A phenylalanine near the start of the target chain sets its aromatic ring at one side of a site built from helices, strands and loops. The target is an excisionase-family DNA binding domain from Cetobacterium, and the binder is an 82-residue helical minibinder.

Target sequence: MKKSFIKEHLGGKNDLITVAELSDALLISKKTVYRMIKNNKVDSIKLGGYYAIKTSSAKKLIKGGI

Starting binder: SELDELAEAVYKAGDDHELRARRVRELKSYIRREFRSMENSEPVLQALAVLDELERTRDPEKARITLKFAFRVIARVVEAAQ

Co-folded model of the target and the binder:
Amino acid sequence: MKKSFIKEHLGGKNDLITVAELSDALLISKKTVYRMIKNNKVDSIKLGGYYAIKTSSAKKLIKGGI
Amino acid sequence: SELDELAEAVYKAGDDHELRARRVRELKSYIRREFRSMENSEPVLQALAVLDELERTRDPEKARITLKFAFRVIARVVEAAQ
Repeated sequence: MKKSFIKEHLGGKNDLITVAELSDALLISKKTVYRMIKNNKVDSIKLGGYYAIKTSSAKKLIKGGI
Repeated sequence: SELDELAEAVYKAGDDHELRARRVRELKSYIRREFRSMENSEPVLQALAVLDELERTRDPEKARITLKFAFRVIARVVEAAQ
């Protein structure tokens, strides 16, 4: 299947990413990401018991904000 | 693919909670079967947990947000399986 409905509907800049995705993007451990959430360094919500990180907040951390 | 068709069915249920919940249960069943070899992996556990939340969600706005996140996690399941 060349075209994926799922990939076409991942959302944009105001969407959510996983802890694993942020960990990879910043080259830091998941533990550090969890600490950043605890310390209000990044905005998140919980979905199904897992943190979903707001992309707008994550951008502020990358390169000192975008 | 059958995964994409099931995901689209959830998306197309829109604000109809009863229909959306039914389609979510179908999608969960498919994921459990297709990715059984990875059933204890973080991507699969996360995907099923987020879909559980979506199944319970009646608020249309929260459901749309949860669905988009579910699609991200499901995409990770597919990538991890490759």

Every structure and outcome here is computed rather than measured, by comparing modelled interfaces. Each candidate makes replacements in the current lead, which at first is the starting binder.

Binder Gln46 rests on target Tyr50. On helix 4, binder Phe69 meets target Leu16, Thr18, Leu47 and Ala52, while binder Phe71 meets target Phe5, Ile6, His9 and Leu10. What happens to binding in the Q46T+F69I+F71N variant?

Prediction: It likely goes down, and no reliable complex emerges. Losing both rings probably leaves two largely hydrophobic patches poorly covered.

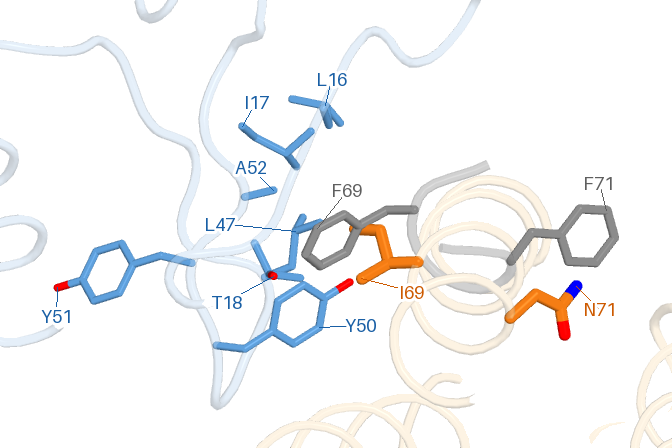
F69I+F71N near target Leu16, Leu47 and Ala52, with old side chains gray, new ones orange and target residues blue. In every panel, a dashed line is a polar contact in that particular model; some don't hold up in repeat predictions, and the text doesn't count them.

Binder Tyr11 lies against target Phe5 and His9, and binder Leu45 grazes target Tyr50. Is the interaction likely to be reinforced by Y11E+L45M?

Prediction: No, likely left as is, so neither is kept. The glutamate touches only target His9, but binder Ala7 now reaches target Phe5, perhaps compensating.

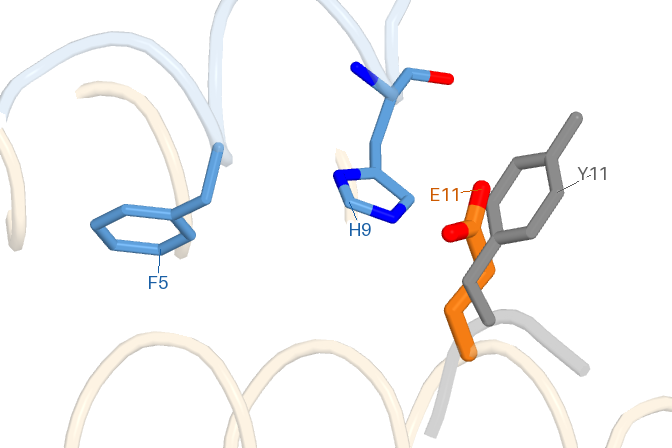
Y11E beside target Phe5 and His9.

Binder Ser1 has no lasting target contact, while binder Arg76 leans on target Glu21. Suppose we introduce S1L+R76E: what happens to binding?

Prediction: Binding is expected to stay put, and the current lead stands. Binder Glu76 hydrogen-bonds to target Thr18, which may offset repulsion from target Glu21.

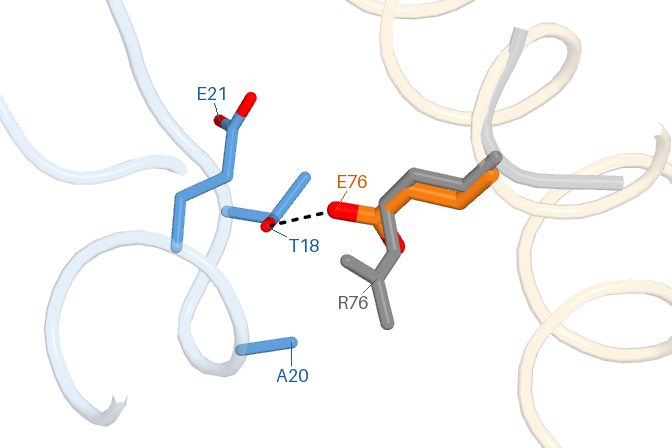
R76E beside target Thr18, Ala20 and Glu21.

On helix 1, binder Asp4 hydrogen-bonds to target Ser4 and the backbone of target Phe5 and Ile6. Binder Glu8 and Tyr11 also touch that phenylalanine, and binder Ala49 meets target Tyr50. What happens to binding with D4L+E8N+Y11R+A49V?

Prediction: It likely goes down, with the binder's placement uncertain. Leucine cannot make aspartate's side-chain hydrogen bonds, one plausible cause among four changes.

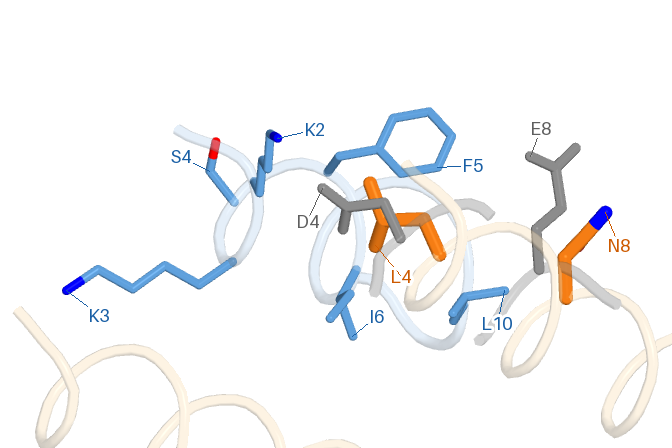
D4L+E8N near target Ser4, Phe5 and Ile6.

Binder Leu3 touches target Ile6, binder Glu5 has no steady partner, binder Tyr11 covers target Phe5 and His9, and binder Lys68 forms a salt bridge with target Asp15. Is L3I+E5R+Y11E+K68Q likely to reinforce the interaction?

Prediction: Yes, likely reinforced, and this becomes the current lead. Binder Gln68 hydrogen-bonds to the backbone of target Asn14, binder Glu11 bonds to target His9, and binder Arg72 takes over the bridge to target Asp15. These polar links may explain the gain, though no replacement is isolated.

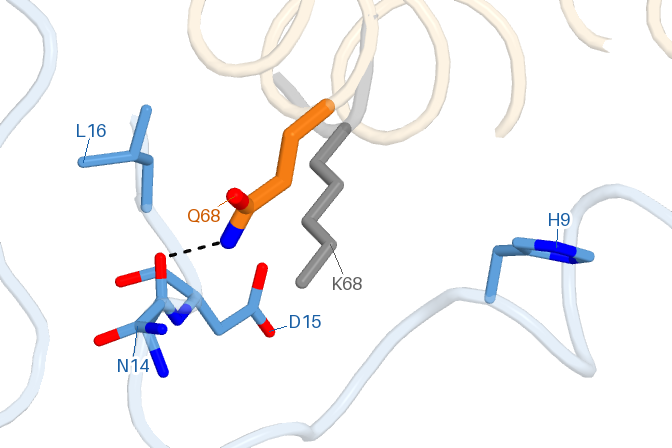
K68Q beside target Asn14 and Asp15.

On helix 3, binder Glu53 sits against target Gly48, while binder Leu67 on helix 4 makes no stable target contact. If we introduce E53K+L67Q, what happens to binding?

Prediction: Modelled binding increases greatly, and both replacements are carried forward. Their own contacts are unchanged and do not explain it. Elsewhere, binder Gln68 now uses its own backbone to bond to target Asn14, and binder Arg72 bonds to the backbone of target His9, although binder Glu11 loses its bond to that histidine. Helix 4 may be better seated.

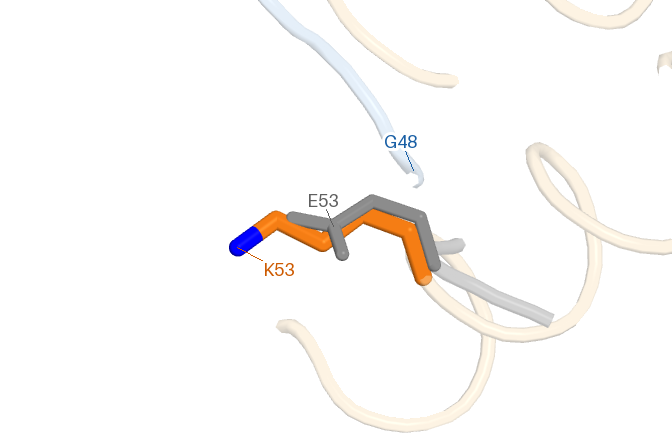
E53K beside target Gly48.

Binder Asp4 bonds to target Ser4 through Ile6, binder Glu42 pairs with target Lys30, binder Ala49 meets target Tyr50, and binder Gln68 bonds to target Lys13 and Asn14. What happens to binding in the D4M+E42D+A49M+Q68H variant?

Prediction: It likely drops sharply, leaving no dependable arrangement to inspect. Disturbing hydrogen bonds on both helix 1 and helix 4 could be responsible.

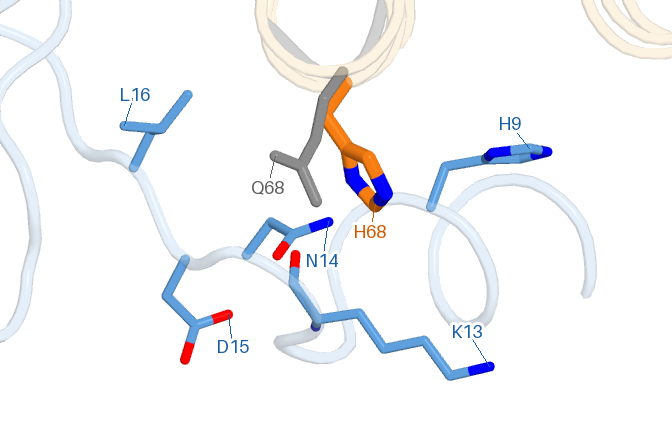
Q68H near target Lys13, Asn14 and Asp15.

Binder Leu45 skims target Tyr50. Binder Arg72 bonds to the backbone of target His9 and Leu10 and pairs with target Glu21. Is the interaction likely to be reinforced by L45F+R72K?

Prediction: No, likely undermined. The new ring adds little contact, and binder Lys72 keeps the salt bridge but loses target Leu10. Charge alone seems insufficient, since arginine's broad guanidinium group can serve more partners.

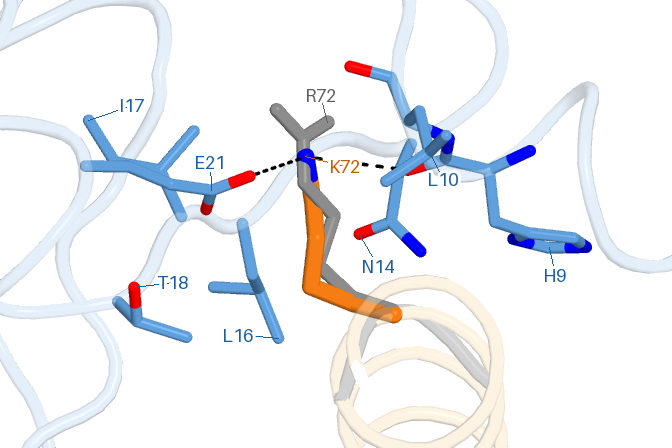
R72K among target His9, Leu10, Ile17 and Glu21.

Binder Glu8 touches target Phe5, binder Ile65 brushes target Leu16, Ile45 and Leu47, and binder Phe69 nestles against those same leucines. Suppose we introduce E8Q+I65L+F69W: what happens to binding?

Prediction: Binding is expected to decrease greatly, and the complex cannot be modelled with confidence. Tryptophan may be too bulky here, though the other replacements could contribute.

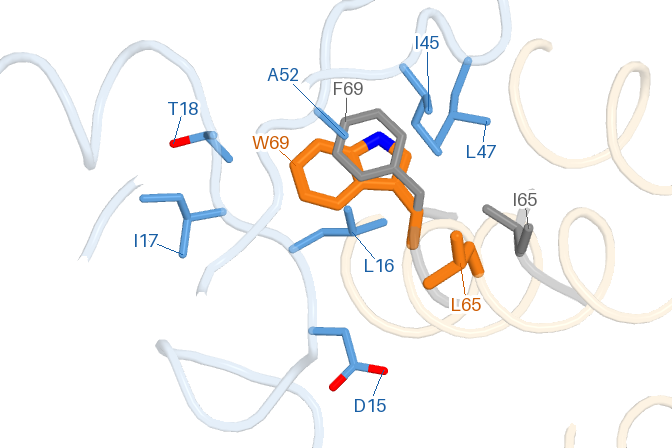
I65L+F69W near target Leu16, Ile45 and Leu47.

Binder Gln68 holds the target loop at Lys13 and Asn14, while binder Arg72 links target His9, Leu10 and Glu21. What happens to binding with Q68M+R72N?

Prediction: It likely falls steeply, with no trustworthy placement. Methionine lacks glutamine's amide, and asparagine lacks arginine's reach and charge, so the polar network presumably unravels.

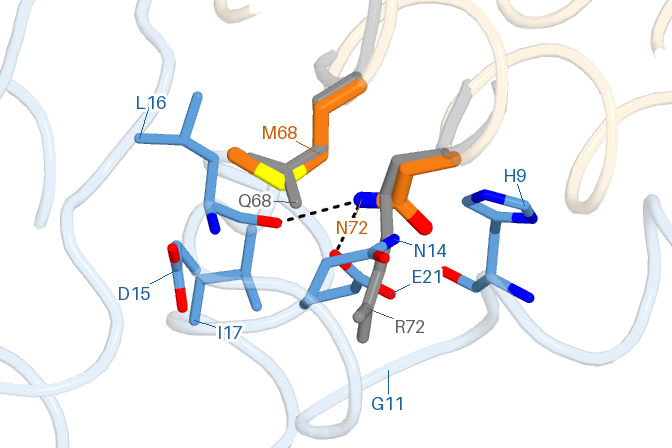
Q68M+R72N near target His9, Asn14 and Glu21.

Binder Asp16, in a loop, has no regular target partner. Binder Lys53 meets target Gly48, binder Thr66 brushes target Leu47, and binder Arg76 now forms a salt bridge with target Glu21. Is D16N+K53E+T66S+R76E likely to reinforce the interaction?

Prediction: No, likely undermined. Binder Glu53 bonds to the backbone of target Gly48 and binder Glu76 to target Thr18, but binder Gln68 loses its bond to target Asn14. Unlike its earlier appearance, R76E now trades a salt bridge for repulsion, which may matter, as may undoing E53K.

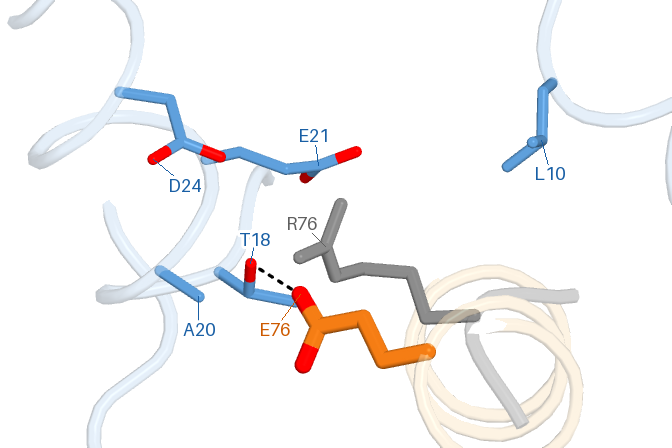
R76E near target Thr18, Glu21 and Asp24.

Binder Ile3, Ala7 and Glu8 line the patch at target Phe5 and Ile6, the isoleucine only loosely, and binder Gln46 meets target Tyr50. If we introduce I3V+A7G+E8D+Q46I, what happens to binding?

Prediction: Modelled binding decreases greatly, and the geometry is unresolved. Three shortened side chains on helix 1 may thin the packing, and glycine can loosen a helix.

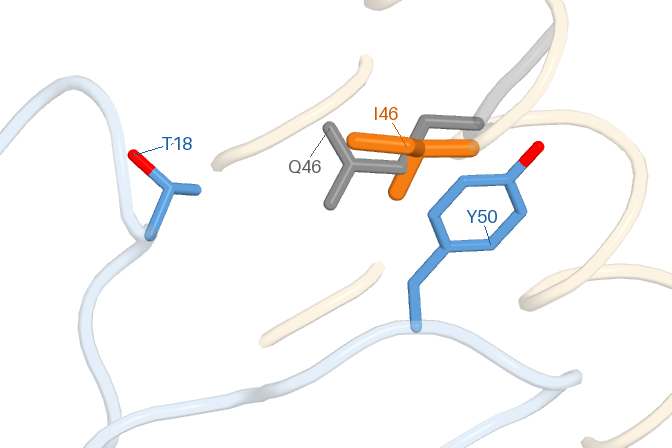
Q46I beside target Thr18 and Tyr50.

On helix 3, binder Gln46 and Ala49 press against target Tyr50, which binder Leu45 only skims. Binder Asp59 occupies a loop without lasting target contact. What happens to binding in the L45M+Q46E+A49G+D59P variant?

Prediction: It likely goes far down. The backbone of binder Met45 bonds to the tyrosine and binder Glu46 stays against it, but binder Gly49 hardly reaches it, and binder Gln68 loses its packing against target Asn14 and Asp15. The missing methyl group, or backbone changes from glycine and proline, could be the cause.

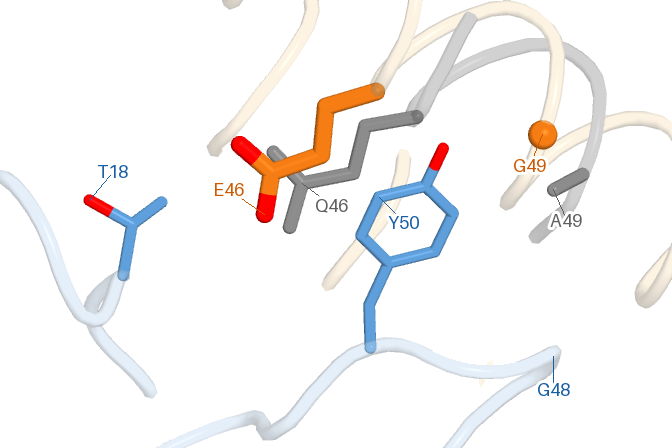
Q46E+A49G near target Gly48 and Tyr50.

Binder Asn40, in a loop, has no steady target partner, binder Leu45 grazes target Tyr50, and binder Lys62 on helix 4 just reaches target Leu47. Is the interaction likely to be reinforced by N40H+L45M+K62L?

Prediction: Yes, likely reinforced, and all three join the current lead. Binder Leu62 lightly touches both target Ile45 and Leu47, while the other two positions gain no contacts. Leucine may suit this hydrophobic surface better than lysine, but such faint contacts explain little.

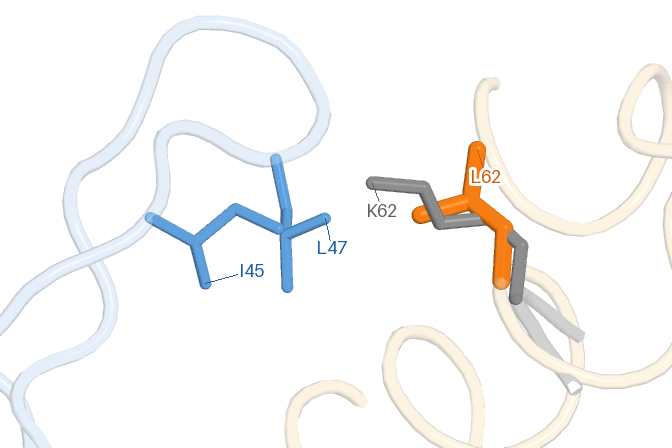
K62L beside target Ile45 and Leu47.

Binder Ile3 and Glu79 brush target Ile6 and Leu10, respectively. Binder Phe69 sits among target Leu16, Thr18, Leu47, Tyr51 and Ala52, and binder Phe71 covers target Phe5, Ile6 and His9. Suppose we introduce I3L+F69Y+F71I+E79P: what happens to binding?

Prediction: Binding is expected to decrease sharply. Binder Leu3 meets target Ile6, binder Tyr69 bonds to the backbone of target Tyr51, and binder Ile71 keeps the old partners. Yet binder Gln68 and Arg72 lose bonds to target Asn14 and His9. The altered side chains or the helix-breaking proline may shift helix 4.

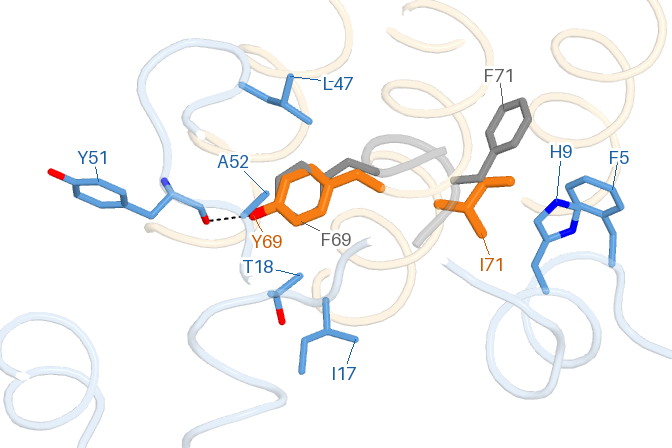
F69Y+F71I near target Phe5, His9, Leu47 and Tyr51.

Binder Gln68 bonds to target Lys13 and Asn14, and binder Val78, farther along helix 4, rests on target Lys7. What happens to binding with Q68R+V78E?

Prediction: It likely drops steeply. Binder Arg68 pairs with target Asp15 but gives up the loop bonds, binder Glu78 merely grazes target Ile6, and binder Arg72 loses its bonds to target His9 and Leu10. A salt bridge seems a poor exchange for that network.

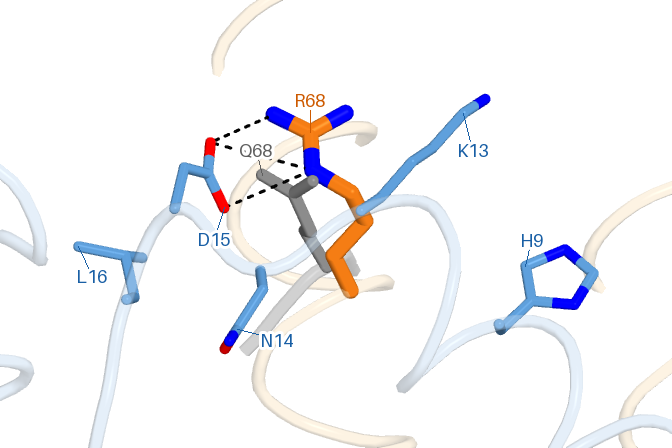
Q68R beside target Lys13, Asn14 and Asp15.

Binder Lys53 lies against target Gly48, binder Phe69 fills the patch around target Leu16 and Leu47, and binder Phe71 covers target Phe5, Ile6 and His9. Is K53M+F69V+F71V likely to reinforce the interaction?

Prediction: No, likely severely undermined, with no convincing complex. Valines are probably too small to stand in for the rings, and they also favor helices less.

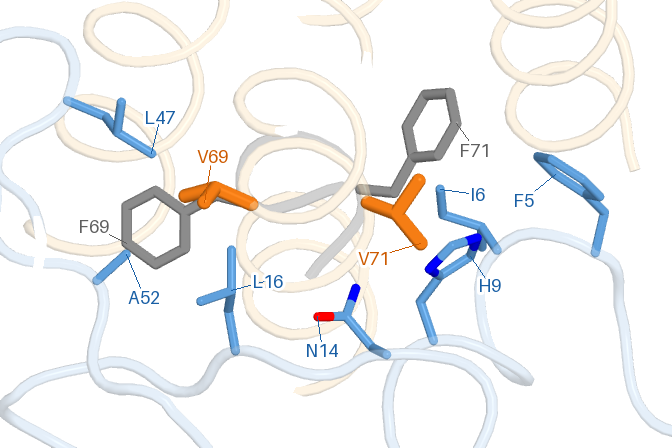
F69V+F71V laid onto the earlier design's pose, near target Phe5, Ile6, Leu16 and Leu47.

The best design overall carries L3I+E5R+Y11E+N40H+L45M+E53K+K62L+L67Q+K68Q. Its interface is modelled with confidence, and it is predicted to bind far better than the starting binder.

Final binder: SEIDRLAEAVEKAGDDHELRARRVRELKSYIRREFRSMEHSEPVMQALAVLDKLERTRDPELARITQQFAFRVIARVVEAAQ

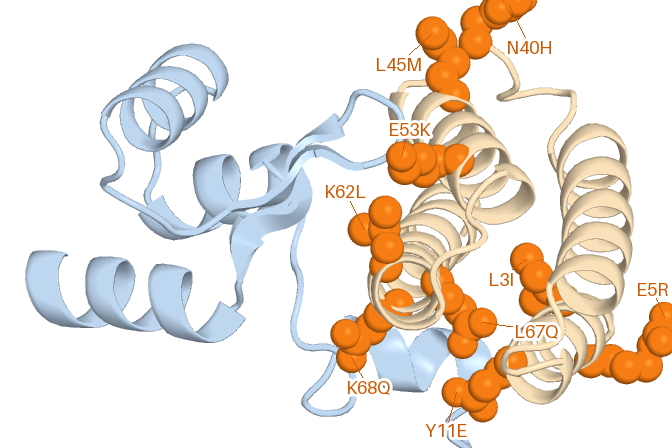
The final complex, with the target pale blue, the binder pale orange and side chains that differ from the start as orange spheres.

So what does this target want? The predictions favor phenylalanines at binder positions 69 and 71, covering the patches around target Leu47 and Phe5. Beside them, they favor binder Gln68 for the target loop, binder Arg72 for the target backbone and Glu21, and, less clearly, binder Arg76 for that same glutamate. Binder Asp4 supplies hydrogen bonds on helix 1, while binder Gln46 and Ala49 cradle target Tyr50. Binder Lys53 and Leu62 accompany predicted gains, though replacements come in groups and none earns credit alone.

The predictions argue against resizing either ring, giving up the hydrogen bonds of binder positions 4, 68 and 72, or putting glycine or proline into the contacting helices.